Researcher: The target is a BrnT family toxin from Curvibacter: MVELEYDLLKNEANIRDRGLSYEWVRQFDFESSLIWQDTRQHYSEARYIALGLIGSRAHVVVYAETDRGIRVISFRKANHREQRRYEQETQSRNG

The starting nanobody, numbered sequentially along its chain, is: QVQLVESGGGLVQAGGSLRLSCAASGRTDGLILMGWFRQAQGKEREFVATILGALGITYYTNSVKGRFTISRDDATNTVYLQMNSLKPEDTAIYYCAAAPSYRPSGGPSPDHYDYWGQGTQVTVSS

Predicted starting complex, target first:
């Protein structure tokens, strides 16, 4: 089982600002997600962006790998463009 | 930009084991999906196994489940395929493949992978 780590203060801020706990990433469907490396900056460790579902709603998780799982760096609901991208990339590819 | 080199192929008796290695070099940061395909003489290239290195999630074609294990050493950007209980029908050229992204149902599709090795022959005699 992949373990989940995160900064407690960042989680508290995310709950306050977005109503989303990083703990909810445990319900995020990584297997059905689109995942790519975050290359927006030269980070000291590789960071990844996952666009995927919790229930029926798309979300975005930015994370890094740890020895035992992942560390959540940011977590939010997907915007309209990201939701459309997810739907196109996961459903129309098999048509 | 990215080169993949397979090694570890050879001739082995049925029931035996081999371990394939695939070393990635070049711009290897962000290769989050690495895997193995194989092509037997006269057949199309088929999916064997893939690993989503960021999460360690693995996928296998049904005929190798329980016998083959894919793994990755993130420090060296090397992926391995441990092949146990080998059968004559496992005889093929084994190709390493890599991609900088992942999508659902993309792992088994050769079209999803951007980079390919030259292949290593595995021959399983009865």

How does it sit?

Modeller: All structures and binding changes here are computed, with nothing measured in a lab. The nanobody's CDR3 lies along a target strand, where Tyr102 pairs backbones with the target's Ile35 and hydrogen-bonds to the backbone of its Glu31. From CDR2, Leu52 also rests on Ile35, Leu55 covers the target's Phe30 and Ile70, and Ala54 meets its Glu65. CDR1's Ile32 lies against the target's Ile35 and Tyr48.

Researcher: What happens to binding with tyrosine 59 to leucine, tyrosine 102 to phenylalanine and proline 104 to valine?

Modeller: It is predicted to fall sharply. Both tyrosines lay against the target's Glu31, and Pro104 against its Ser32, Ser33 and Thr90. The mutant has no reliable pose, and no single mutation can be blamed.

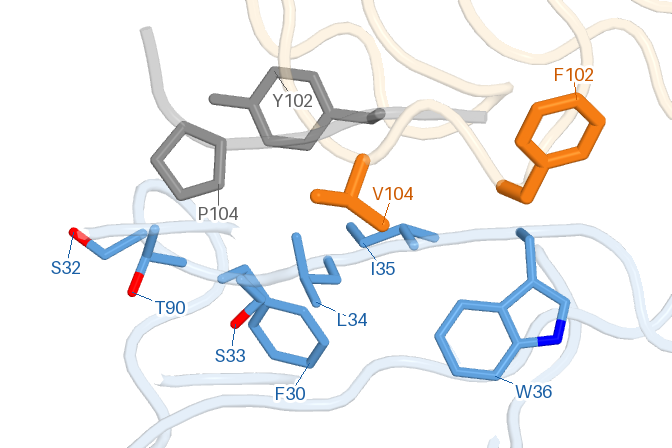
Tyrosine 102 to phenylalanine and proline 104 to valine, laid onto the earlier pose near target Ser33 and Ile35, with old side chains gray, new ones orange and target residues blue. In every panel, a dashed line is a polar contact in that particular model; the text follows the consensus of the predictions, so the two can differ.

Researcher: If we mutate proline 100 to glutamine, do we lose affinity?

Modeller: No, we gain predicted affinity, and this becomes the baseline. Either residue only grazes the target's Trp36, but the nanobody's Asp29 gains a hydrogen bond to the target's Gln37. Removing proline's rigid ring may let the loops settle differently.

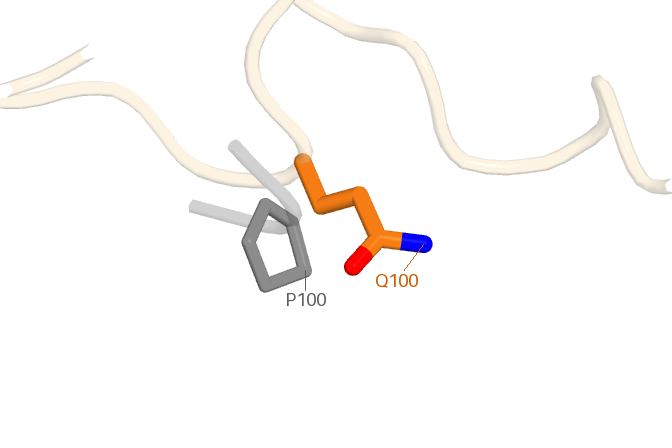
Proline 100 to glutamine, with no target residue near enough to draw.

Researcher: Against that baseline, do aspartate 29 to glutamate, serine 101 to isoleucine and proline 104 to glycine improve binding?

Modeller: Yes, predicted binding improves greatly, and all three are kept. The pose shifts. Glu29 leaves the target's Gln37 for its Thr39, and Ile101 packs on its Leu34, where serine had little contact. Gly104 trades proline's packing for a backbone hydrogen bond with the target's Ser33, plausibly helped by the amide hydrogen proline lacks. The nanobody's Arg103 also reaches the target's Leu34 and Glu89, while its Ile57 loses contact. The credit can't be divided.

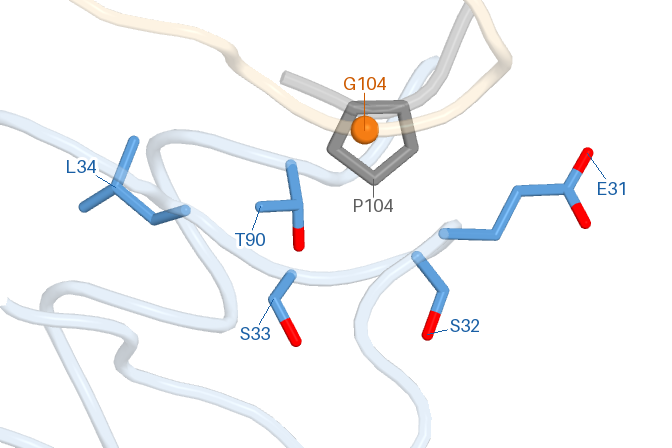
Proline 104 to glycine, beside target Ser32, Ser33 and Leu34.

Researcher: How would you characterise the impact of tyrosine 102 to phenylalanine alone?

Modeller: The modelled complex is strongly destabilised. The ring still packs and the backbone still pairs with the target's Ile35, but the hydrogen bond to its Glu31 backbone goes, as does the nanobody's Tyr59 contact there. The hydroxyl appears to anchor this region.

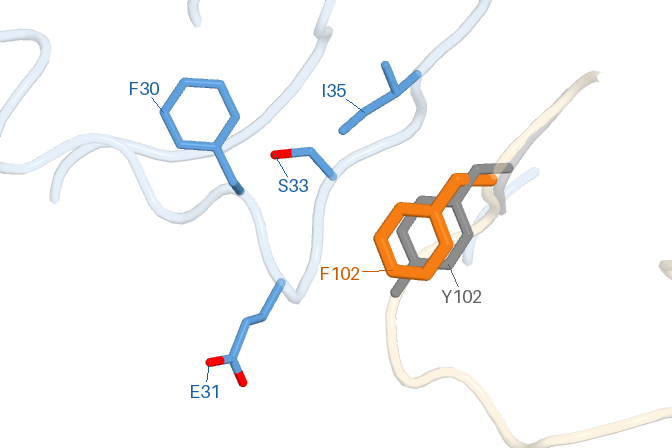
Tyrosine 102 to phenylalanine, beside target Glu31 and Ile35.

Researcher: What happens with isoleucine 32 to valine, alanine 54 to valine and leucine 55 to proline?

Modeller: Predicted binding goes up, giving a new baseline. Val32 keeps the target's Trp36 and Tyr48 but releases its Ile35. Val54 packs on the target's Tyr48, Tyr63 and Glu65, moving its backbone hydrogen bond from Glu65 to Tyr63. Pro55 rests on the target's Val2 and Phe30, whereas leucine by now only brushed the surface. Together, these compact nonpolar residues seem to fit the aromatic patch better.

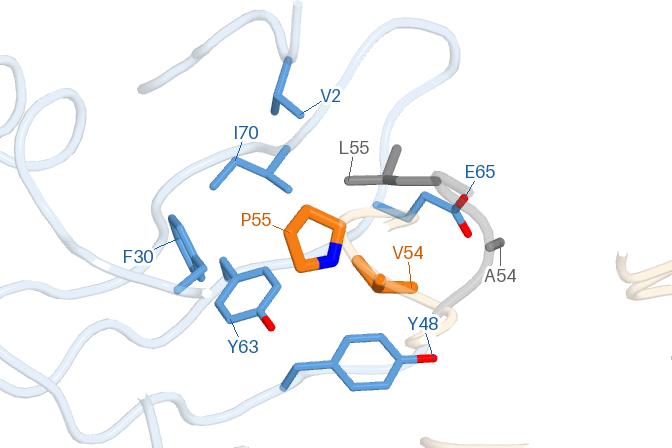
Leucine 55 to proline and alanine 54 to valine near target Phe30, Tyr48 and Tyr63, with the old binder laid onto the new pose.

Researcher: Does tyrosine 102 to leucine cost us affinity?

Modeller: Yes, predicted affinity falls steeply. Leucine holds on to the target's Ile35 but loses its Glu31 and Ser33, and the nanobody's Ile101 slips off the target's Leu34. As with phenylalanine, hydrophobic bulk seems insufficient without the hydroxyl.

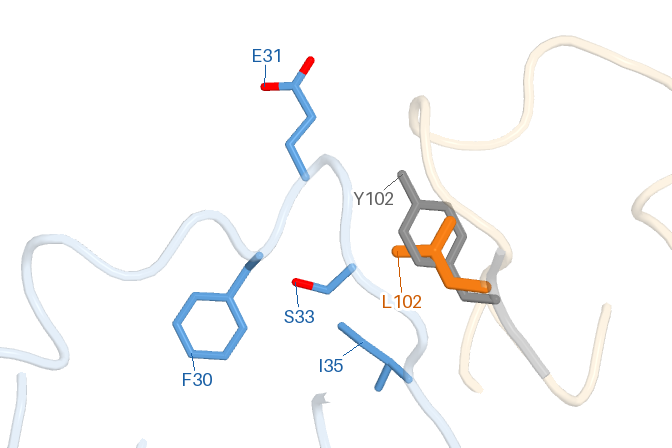
Tyrosine 102 to leucine, beside target Glu31, Ser33 and Ile35.

Researcher: Does glycine 53 to methionine bind better than the baseline?

Modeller: Yes, predicted binding improves, so methionine is carried forward. Both residues merely skim the target's Glu65, and the contacts don't explain the gain.

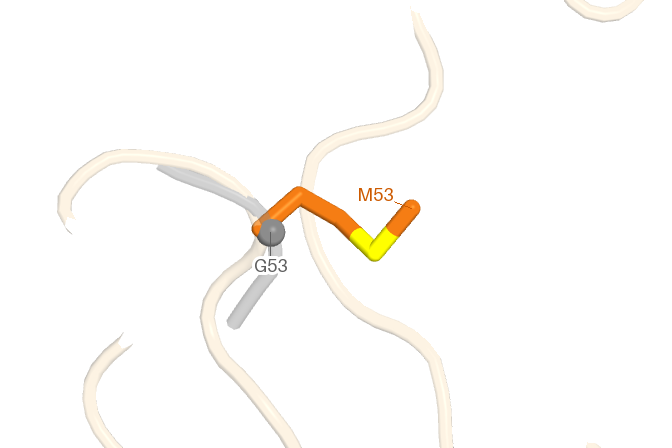
Glycine 53 to methionine, with no target residue within drawing range.

Researcher: How does arginine 103 to glutamate affect the bound state?

Modeller: It is predicted to be destabilised. Packing on the target's Leu34 survives, but the salt bridge with its Glu89 gives way to two neighbouring negative charges, which probably repel.

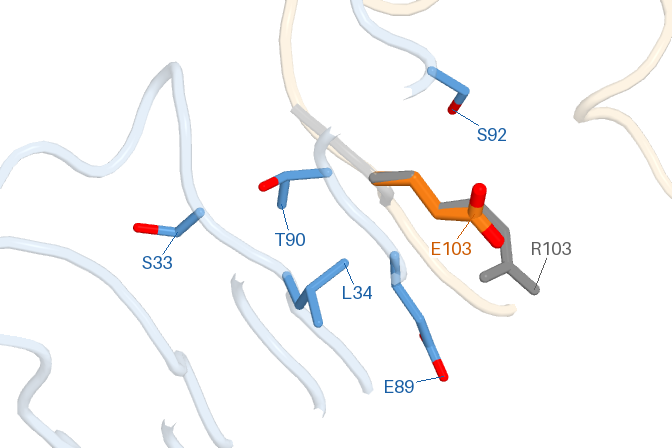
Arginine 103 to glutamate, beside target Leu34 and Glu89.

Researcher: What happens to binding with valine 54 to lysine?

Modeller: It goes down in the prediction. Lysine forms a salt bridge with the target's Glu65 and keeps the backbone bond to its Tyr63, but stops packing on that tyrosine. The nanobody's Pro55 also moves from the target's Phe30 to its Ile70. The charge pair apparently can't repay the lost aromatic packing.

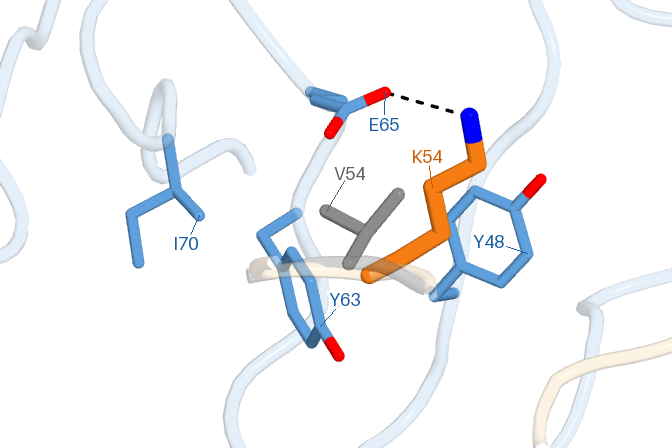
Valine 54 to lysine, among target Tyr48, Tyr63 and Glu65.

Researcher: Do we lose affinity with valine 32 to isoleucine, valine 54 to glycine and isoleucine 101 to tyrosine?

Modeller: Yes, the predicted loss is large. Ile32 swaps the target's Trp36 for its Ile35, and Gly54 retains just a backbone bond to its Glu65. Tyr101 packs on the target's Ile35 and Trp36 and hydrogen-bonds to its Arg85 and Glu89, but neither it nor the nanobody's Arg103 now covers the target's Leu34. Lost packing may outweigh the new bonds, though the causes are entangled.

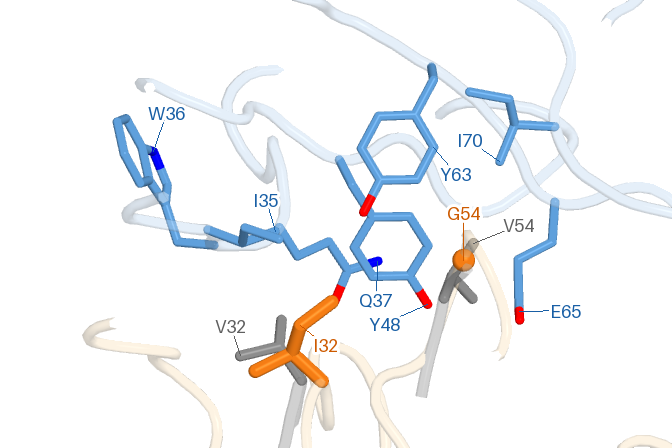
Valine 54 to glycine and valine 32 to isoleucine, near target Trp36, Tyr48 and Tyr63.

Researcher: Do proline 55 to tyrosine, tyrosine 59 to arginine and tyrosine 102 to threonine improve on the baseline?

Modeller: No, predicted binding declines badly, and no dependable pose emerges. These positions held the target's Val2, Phe30 and the stretch from Glu31 to Ile35. Given the single mutants, losing the nanobody's Tyr102 could suffice, so the other two can't be judged.

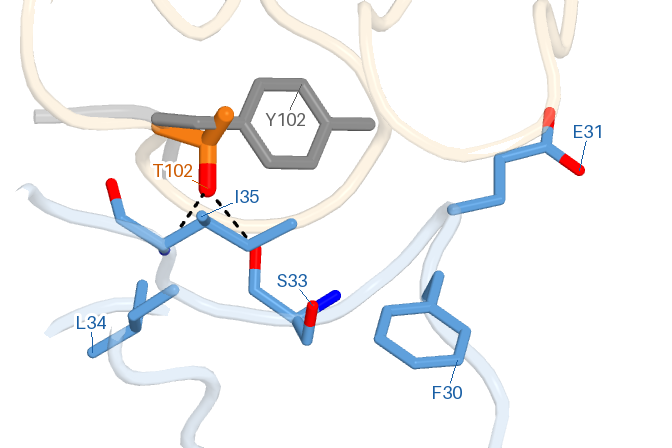
Tyrosine 102 to threonine, beside target Glu31, Ser33 and Ile35.

Researcher: What is the impact of glycine 104 to leucine?

Modeller: The modelled bound state is much less stable. Leucine makes no lasting contact, and backbone bonds vanish both from this position to the target's Ser33 and from the nanobody's Ser105 to the target's Glu31. Leucine has an amide hydrogen too, so glycine's small size or flexibility probably permits that close approach.

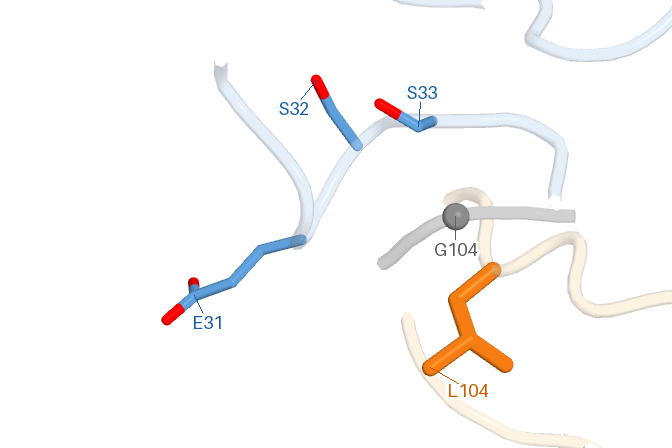
Glycine 104 to leucine, beside target Glu31, Ser32 and Ser33.

Researcher: What happens with valine 32 to tryptophan, glycine 104 to threonine and serine 105 to arginine?

Modeller: Predicted binding drops heavily, with no trustworthy pose. Valine sat against the target's Trp36 and Tyr48, while the other two bonded to its backbone. All three replacements are larger, so crowding is plausible, but it can't be located.

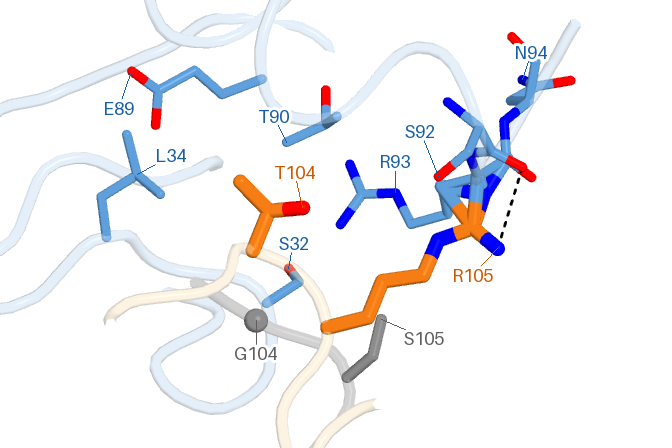
Serine 105 to arginine and glycine 104 to threonine, near target Ser32, Glu89 and Arg93.

Researcher: If we mutate proline 55 to leucine, glycine 104 to aspartate and serine 105 to asparagine, do we lose affinity?

Modeller: Yes, predicted affinity falls a long way. Leu55 keeps the target's Phe30 but loses its Val2, and the nanobody's Val54 loses its bond to the target's Tyr63. Asp104 forms a salt bridge with the target's Arg93, yet both it and Asn105 give up their backbone bonds. Again, a new charge pair seems poor compensation, though no mutation is isolated.

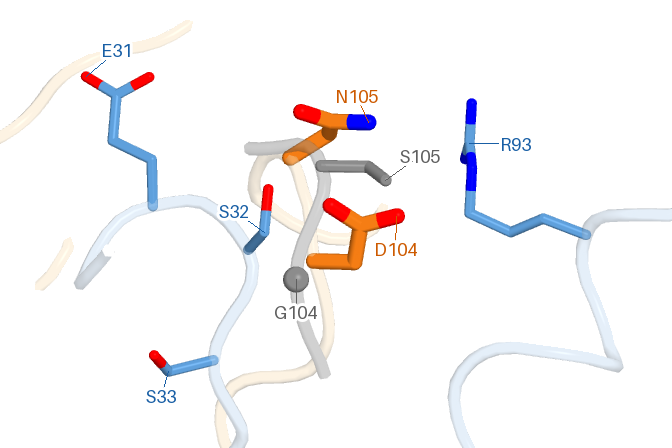
Glycine 104 to aspartate and serine 105 to asparagine, near target Glu31, Ser33 and Arg93.

Researcher: Compared with the baseline, does leucine 52 to tyrosine improve binding?

Modeller: No, it is predicted to bind far more weakly. Leucine packed on the target's Ile35, whereas tyrosine only brushes its Phe30 and Glu31. The nanobody's Val54 loses its bond to the target's Tyr63, and its Pro55 leaves Phe30, suggesting that the larger ring displaces CDR2.

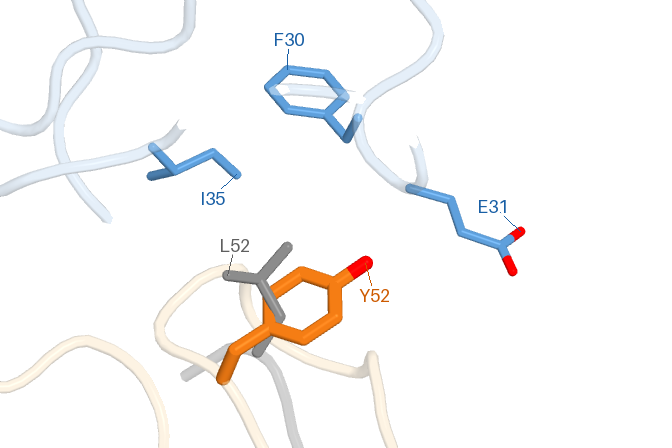
Leucine 52 to tyrosine, near target Phe30, Glu31 and Ile35.

Researcher: How would you characterise glycine 30 to aspartate?

Modeller: The predicted bound state is essentially unaltered, so the baseline keeps glycine. Both residues graze the target's Gln37, and aspartate also skims its Thr39. This peripheral spot seems to have room to spare.

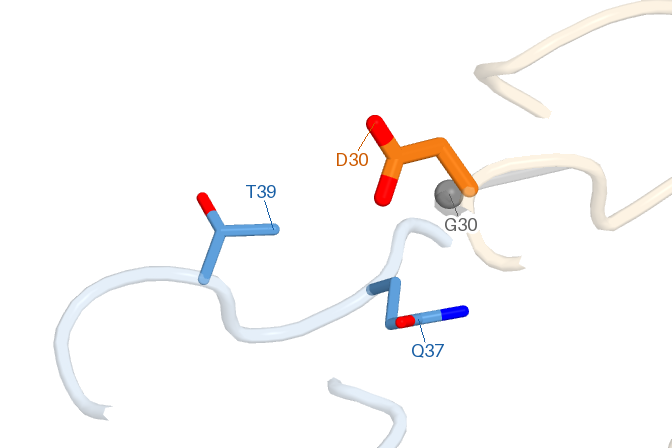
Glycine 30 to aspartate, beside target Gln37 and Thr39.

Researcher: What happens with leucine 31 to phenylalanine, leucine 52 to phenylalanine and glycine 104 to serine?

Modeller: Binding is expected to fall sharply, and no credible pose remains. The original residues engaged the target's Gln37, Ile35 and Ser33, respectively. The loss echoes the single mutants at 52 and 104, but can't be assigned to one position.

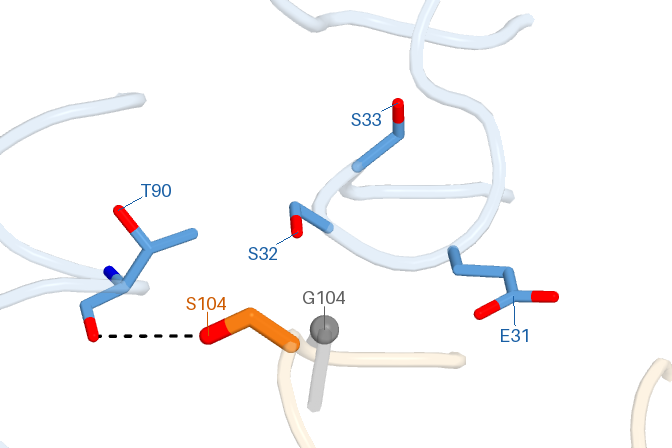
Glycine 104 to serine, beside target Ser32 and Ser33.

Researcher: Which design is best overall?

Modeller: The baseline carrying Glu29, Val32, Met53, Val54, Pro55, Gln100, Ile101 and Gly104. It has a confidently modelled interface and is predicted to bind far better than the start: QVQLVESGGGLVQAGGSLRLSCAASGRTEGLVLMGWFRQAQGKEREFVATILMVPGITYYTNSVKGRFTISRDDATNTVYLQMNSLKPEDTAIYYCAAAQIYRGSGGPSPDHYDYWGQGTQVTVSS

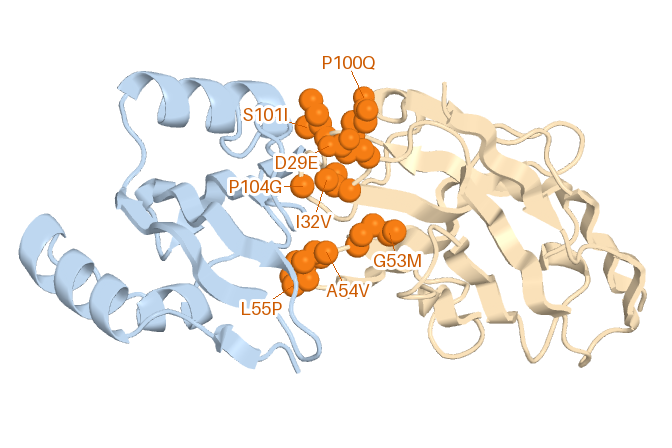
The final complex, with the target pale blue, the nanobody pale orange and side chains that differ from the start as orange spheres.

Researcher: So what does this target want from a binder?

Modeller: The predictions favour a CDR3 running closely along the target's backbone from Glu31 to Ile35. That means tyrosine at 102 for its ring and hydroxyl, glycine at 104, and Ser105 continuing the backbone bonds. A positive Arg103 suits the target's Glu89 and joins the nanobody's Ile101 in covering the target's Leu34.

Elsewhere they favour modest nonpolar side chains: Leu52 on the target's Ile35, Val32 and Val54 against its Trp36, Tyr48 and Tyr63, and Pro55 on its Val2 and Phe30. Support for the residues at 32, 55, 101 and 105 comes only from combined mutants. Gln100 and Met53 help in the predictions despite scant contact.

They disfavour removing the hydroxyl at 102, adding a side chain at 104, an aromatic ring at 52, a negative charge at 103, and trading close packing or backbone bonds for a new salt bridge.